The target was the cold-shock protein of Desulfonema ishimotonii, a member of a family of small proteins that bind single-stranded nucleic acids. The site lay mainly on its β-strands, and the binder was a nanobody (VHH) of 120 residues.

Target sequence: MMIGRVKWFNKDKGYGFIETETYQHVFVHYTCIENGCGIQGLQENEQVMIDEIRRSVQGLQATQVRRVKMRA

Starting nanobody: QVQLQESGGGLVQPGGSLRLSCAASGLISGIIVMSWYRQAPGKERELVATTVTTIGVTQYADSVKGRFTISRDNAKNTVSLQMNSLKPEDTAVYYCNLDILRGGRVYDYWGQGTQVTVSS

Predicted structure:
Amino acid sequence: MMIGRVKWFNKDKGYGFIETETYQHVFVHYTCIENGCGIQGLQENEQVMIDEIRRSVQGLQATQVRRVKMRA
Amino acid sequence: QVQLQESGGGLVQPGGSLRLSCAASGLISGIIVMSWYRQAPGKERELVATTVTTIGVTQYADSVKGRFTISRDNAKNTVSLQMNSLKPEDTAVYYCNLDILRGGRVYDYWGQGTQVTVSS
């Protein structure tokens, strides 16, 4: 479990990358976003919690992500 | 350099079936998203089906759900689209798309397209 910031998210394809505090890049598909908004997913620079990560030879992939709610 | 080769297009009667294939060649490393898009004359290109290699997620356009099935052979970097119960509205050029995601970047590749025509 770690905090990350959305580096970019392609709303037409429904996926993107989150950059962690340790500068790792973690792939996220919109279906892995808890209470997401469908394929349009996440906003660039949005802070998120990565609850589960799969590690493989292909890279890091988030299997569960939550949006972090912050007071305005 | 990655190259994509589509095959399986053609002319078919309404209610018929076709199976499209897309083979990827070259050095492929990273998370892979393989998709089929289509473009009919005078229309914008639209996503038909997609699959993500590491999580097994598939996604279909509403207009093809229950009729089309995307499948993948990981050993050969090949994706197929089984198209059943074809309708004239499915007539289009079908394009294979491969995105390789590595290090926070996307490497995007497209095939040349294969024509599918559904007509009596």

Numbering is sequential along each chain and follows no antibody scheme. The target's strands presented the aromatic residues W8, Y15, F17 and F27 alongside the polar H25, H29, R54 and Q61, with K13 and Q58 in loops and Y30 and T31 in a helix. All structures and binding effects described here were computed, and none was measured. Each round mutated the template, meaning the best design up to that point, and was compared with it.

Round 1 combined I55F and Q59R in the binder's CDR2, and the predicted effect on binding was neutral. I55 had rested against target Q61, and the larger phenylalanine also reached F27, while arginine at 59 lay against target Y30 as glutamine had. Binder Y37 picked up target K13, but binder V52 lost H29. The added aromatic contact brought no net benefit, and the starting design remained the template.

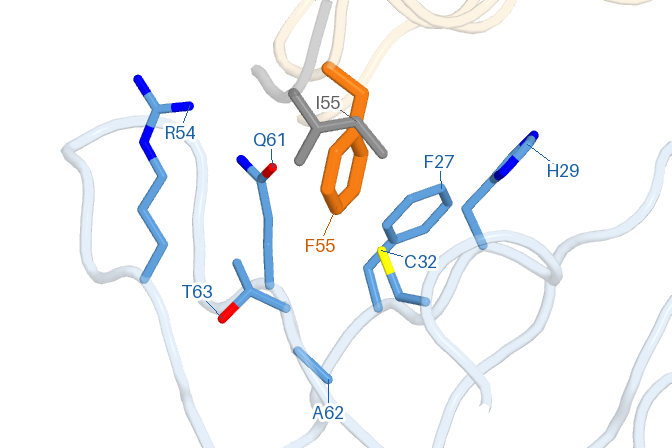
Binder mutation I55F, with the old side chain in gray, the new one in orange, and target residues including F27, H29 and Q61 in blue. In every panel, a dashed line is a polar contact in that particular model; only those that persist from model to model count as bonds in the text.

With V33I and I55H introduced in round 2, the computed affinity fell. In the template, V33 of CDR1 sat against target Y15 and I55 against target Q61. The variant could not be placed reliably on the target, so its contacts were unknown. Either extra bulk at 33 or a more polar group at 55 may have been responsible, and both mutations were dropped.

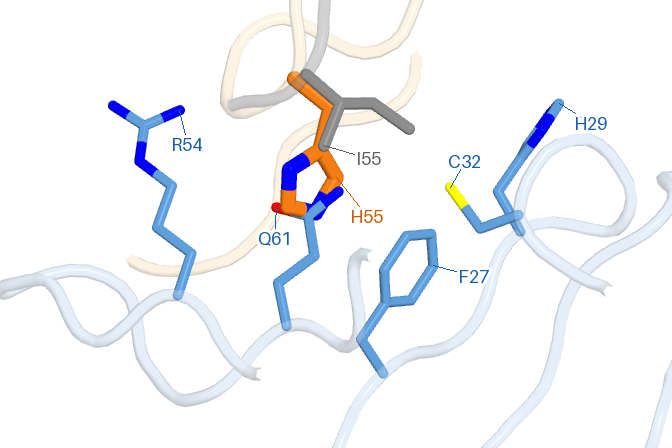
I55H near target F27, H29 and Q61, with the variant superimposed on the template's pose.

Following V57I, R102F and D108E in round 3, the nanobody was predicted to bind about as strongly as before. Isoleucine at binder position 57 kept target H29 but lost T31, and position 102 only grazed target F17 with either side chain. The longer glutamate at 108 did not preserve the aspartate's salt bridge to target K13. Binder V52 also left target H29, and binder G104 lost its backbone hydrogen bond to W8. The contacts did not explain why these losses cost so little, and the template was unchanged.

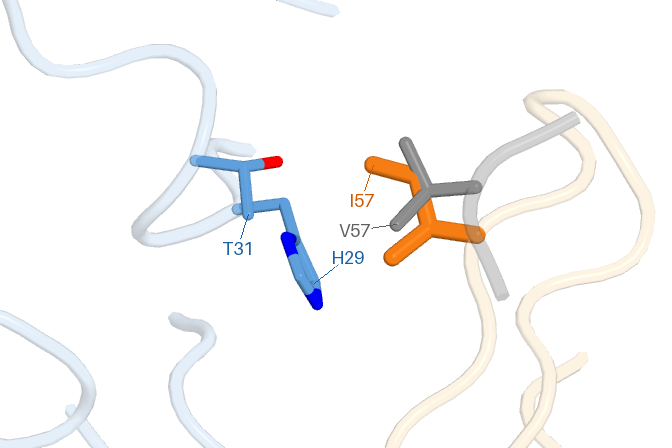
V57I beside target H29 and T31.

In round 4, with I55F, D99Y and G103D in place, the modelling suggested weaker binding. D99 in the binder's CDR3 had formed a salt bridge with target K13 and a hydrogen bond with Y15, while G103 lay at the edge of target H25. No dependable complex emerged for the variant. Tyrosine cannot supply the charge that paired with the lysine, which offered one explanation, although the other mutations could have contributed. None was retained.

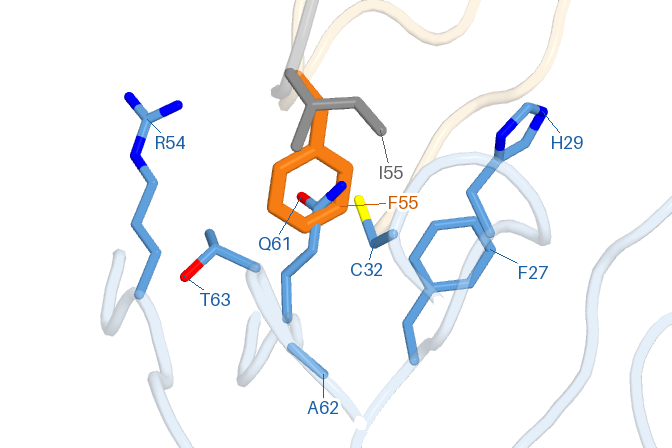
I55F among target F27, H29, R54 and Q61, with the variant overlaid on the template's pose.

Round 5 tested G30N and T54V, and the computed result was neutral. Binder G30 had only brushed target Q58. Binder T54 had leaned on Q58, hydrogen-bonded to Q61 and made a backbone hydrogen bond to target R54. Valine matches threonine in shape but lacks its hydroxyl. Because the variant's placement was uncertain, the result did not establish whether that hydroxyl was dispensable, and the template stood.

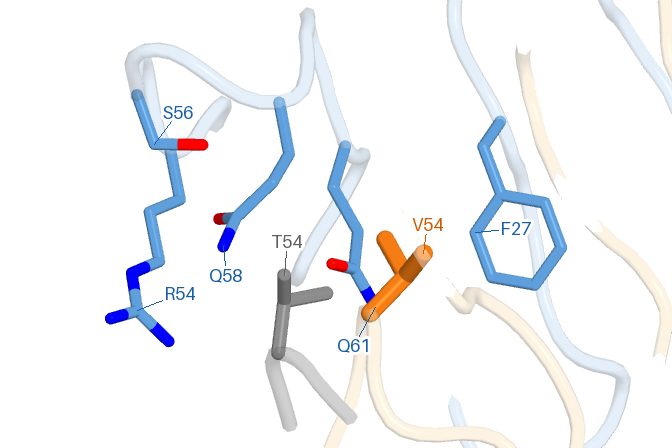
T54V near target R54, Q58 and Q61, with the variant set in the template's pose.

With T54W and G104F introduced in round 6, the predicted affinity held steady. The tryptophan spread across target F27, S56 and Q58 through Q61, but gave up the threonine's hydrogen bonds. Binder F104 kept the backbone hydrogen bond to target W8 and added packing against F17 and H25. Elsewhere, binder Y37 gained target K13, while binder V52 lost H29, D99 lost its packing against Y15, and D108 lost its salt bridge. Broader packing may simply have offset the lost polar interactions. Neither mutation was carried forward.

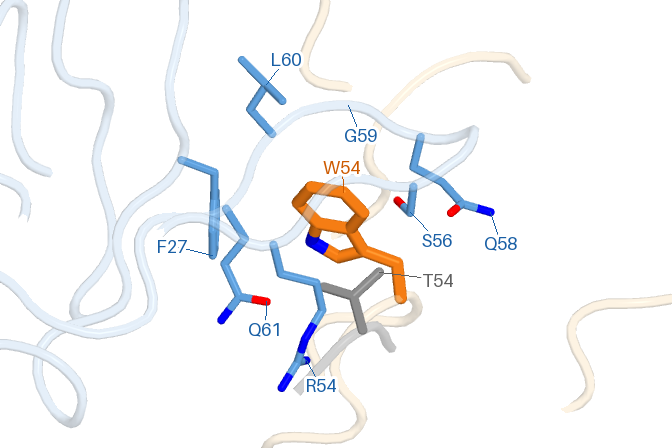
T54W with target F27, R54, S56, Q58 and Q61.

Following V57H and L101F in round 7, binding was expected to remain about as strong as the template's. Binder V57 had contacted target H29 and T31, and L101 in CDR3 had lain against target Y15, F17 and F27. A phenylalanine might seem a natural partner for those rings, yet the pair of mutations gave neither an advantage nor a well-defined complex, and it was set aside.

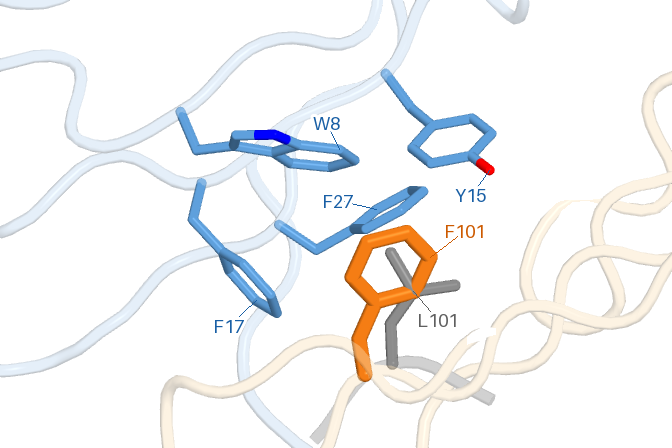
L101F with target W8, Y15, F17 and F27.

In round 8, with G30L alone in place, the prediction pointed to poorer binding. The CDR1 glycine had made only marginal contact with target Q58, and the leucine variant had no trustworthy bound structure, so contacts did not account for the loss. Glycine permits backbone conformations that other residues disfavor, and the loop may have benefited from that freedom. The glycine was kept.

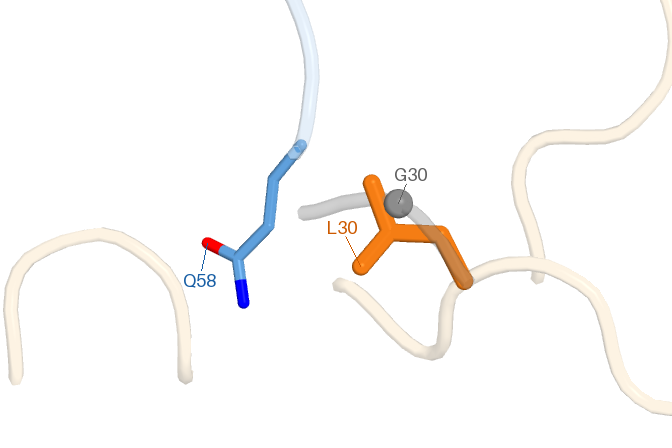
G30L beside target Q58.

Round 9 tested G30M, which was a predicted loss. Methionine is unbranched and more flexible than leucine, but this variant also lacked a reliable placement and was discarded. The two single mutations suggested that a large hydrophobic side chain was unwelcome at this position near target Q58. The smaller, polar asparagine had been neutral, though only in the company of T54V.

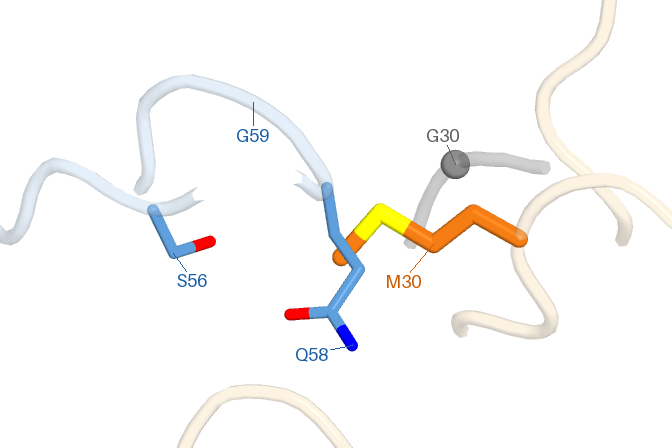
G30M near target S56, Q58 and G59, with the variant superimposed on the template's pose.

With D99Y, L101W and G104K introduced in round 10, the modelled affinity declined. These CDR3 positions had engaged target K13 and the aromatic group of W8, Y15, F17 and F27. All three residues grew, and the loop lost a negative charge while gaining a positive one. Crowding and a poorer charge match to the target lysine were both plausible, but the new contacts could not be determined. The template was retained.

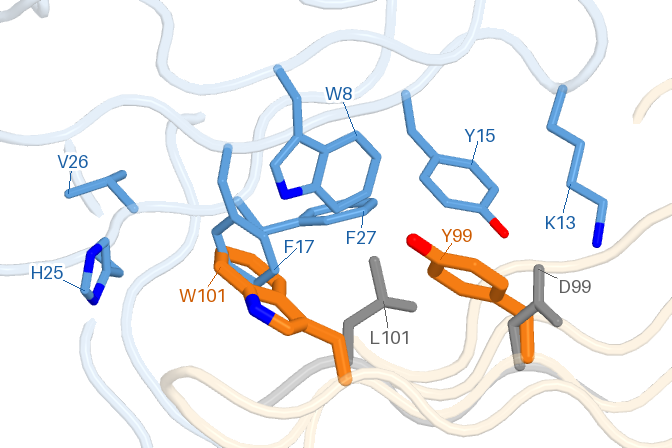
L101W and D99Y near target K13, Y15, F17 and F27, with the variant overlaid on the template's pose.

Following D99N, G103A and R105A in round 11, the nanobody was predicted to bind more weakly. Binder G103 and R105 had scarcely reached target H25 and F17, respectively, whereas D99 had been paired with K13. Asparagine keeps the size of aspartate but removes its charge. Every replacement of D99 so far had accompanied a loss and, as here, an unresolved complex. This suggested that the charge mattered, although D99 was never mutated alone. The variant was not kept.

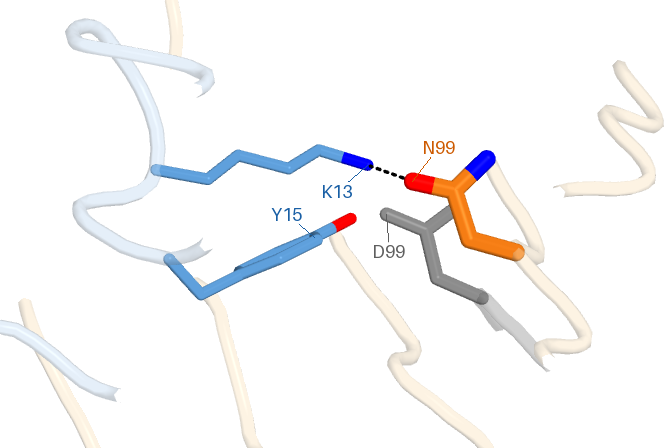
D99N with target K13 and Y15.

In round 12, with I28T and V106A in place, the modelling suggested stronger binding. Binder position 28 had no persistent contact with the target before or after, and alanine at 106 sat against target W8 as valine had. A smaller side chain may have fitted more easily beside the indole ring, or threonine may have suited CDR1 better, but the contacts did not distinguish these possibilities. The double mutant became the template.

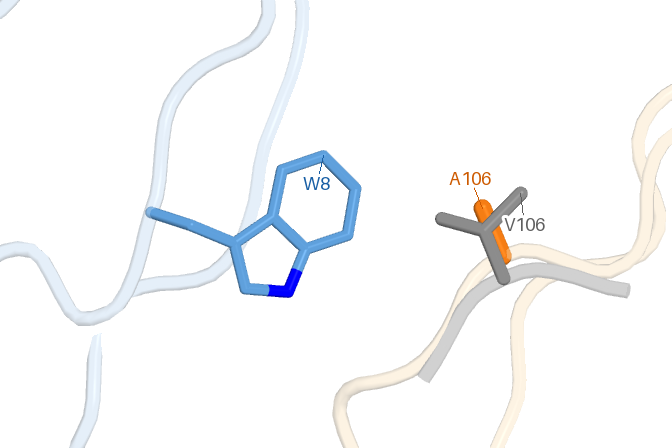
V106A beside target W8.

Round 13 tested V33W and V52F on the new template, and the computed result was a loss. Binder V33 had touched target Y15 and F27, and binder V52 had touched F27 and H29. No reliable arrangement was found for the variant. Since the valines already reached the target's rings, much larger side chains may have held the two surfaces apart. Both valines stayed.

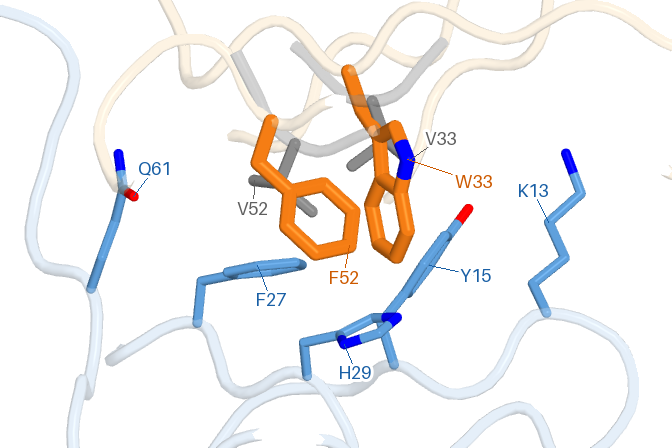
V33W and V52F with target Y15, F27 and H29.

With L101A introduced in round 14, the predicted affinity rose. In this template the leucine had contacted target W8, Y15, F17 and F27, whereas alanine kept only F17 and F27. Around it, binder Y37 gained target K13, I55 gained H29, and Q59 exchanged T31 for I39, while binder D108 lost its salt bridge to K13. The gain belonged to this single mutation even though the residue itself touched less of the target. One reading was that a methyl group let the nanobody settle better against the aromatic face, consistent with the lack of benefit in variants carrying phenylalanine or tryptophan here. L101A joined the template.

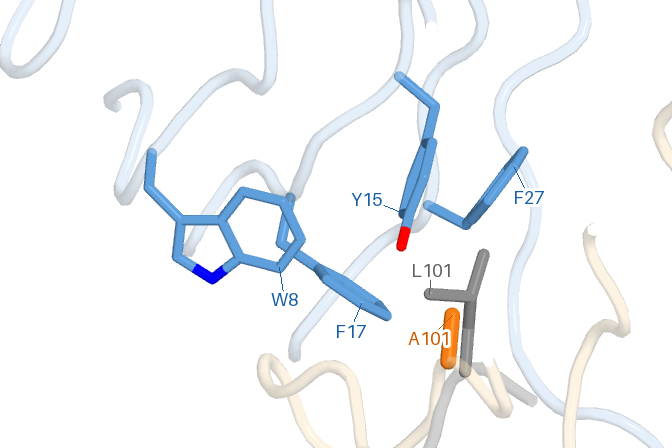
L101A with target W8, Y15, F17 and F27.

Following G30E and G103L in round 15, binding was predicted to be far weaker. Binder G103 had by now formed a backbone hydrogen bond to target H25, and leucine lost it, hardly meeting the histidine at all. Binder E30 packed against target Q58, but its neighbor I31 lost target F27 and Q61, and binder T54 lost its hydrogen bond to Q61. New packing of binder I32 against target Y15, and of T54 against F27 and Q58, did not compensate. Replacing the glycines may have reshaped both loops, though the large loss could not be divided between them. Both mutations were rejected.

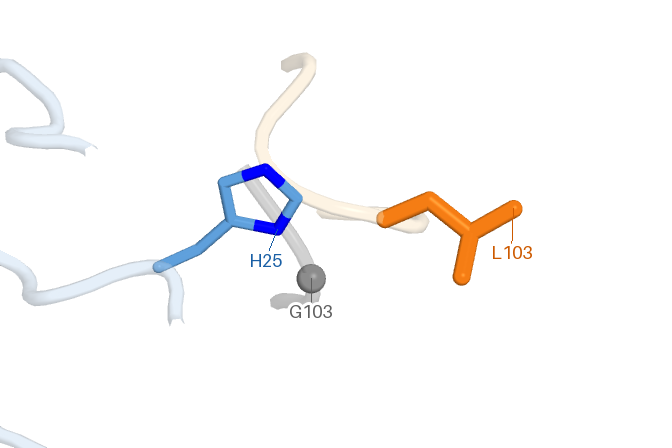
G103L beside target H25.

In round 16, with G56P, A106S and D108E in place, the prediction pointed to tighter binding. Binder S106 stayed against target W8 and added a hydrogen bond to Y15. Binder E108 formed a salt bridge with target K13, which the aspartate no longer engaged in this template. The same mutation had lost that bridge in round 3, so the value of the longer side chain appeared to depend on its surroundings. Position 56 made no lasting contact as either residue, although proline may have stiffened CDR2. Binder S29 also gained a hydrogen bond to the backbone of target V57. The three mutations were kept together, and their separate contributions remained unknown.

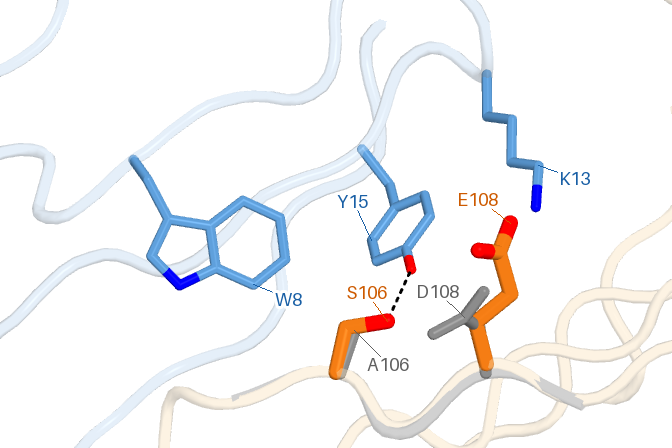
A106S and D108E with target W8, K13 and Y15.

The best design overall came from round 16 and carried I28T, G56P, L101A, V106S and D108E relative to the start. It was predicted to bind far better than the starting nanobody, with moderate confidence in its modelled interface.

Final nanobody: QVQLQESGGGLVQPGGSLRLSCAASGLTSGIIVMSWYRQAPGKERELVATTVTTIPVTQYADSVKGRFTISRDNAKNTVSLQMNSLKPEDTAVYYCNLDIARGGRSYEYWGQGTQVTVSS

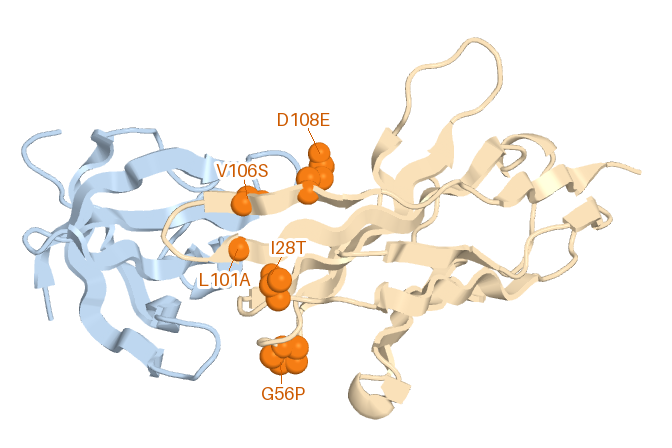
The whole final complex, with the target in pale blue, the binder in pale orange, and side chains that differ from the start as orange spheres.

Overall, the predictions favored a binder that met this target's aromatic face with small CDR3 residues. Alanine at 101, against target F17 and F27, had the most direct support. The best design also had serine at 106 beside target W8 and Y15, and glycines at 103 and 104 making backbone hydrogen bonds to target H25 and W8. Target K13 was best served by acidic and polar partners, namely binder D99 and E108, supported by N97 and the framework residue Y37. In the other loops, the predictions favored retaining the aliphatic I31, V33, I55 and V57 against target Y15, F27, H29 and T31, with T54 hydrogen-bonding to target R54 and Q61 and Q59 resting against target Y30.

The predictions disfavored large hydrophobic side chains at binder position 30. On the weaker evidence of combined mutations, they also argued against removing the charge at 99, replacing the glycine at 103, or enlarging the valines at 33 and 52. Although the site was rich in aromatic rings, no variant that added one to the binder improved predicted binding.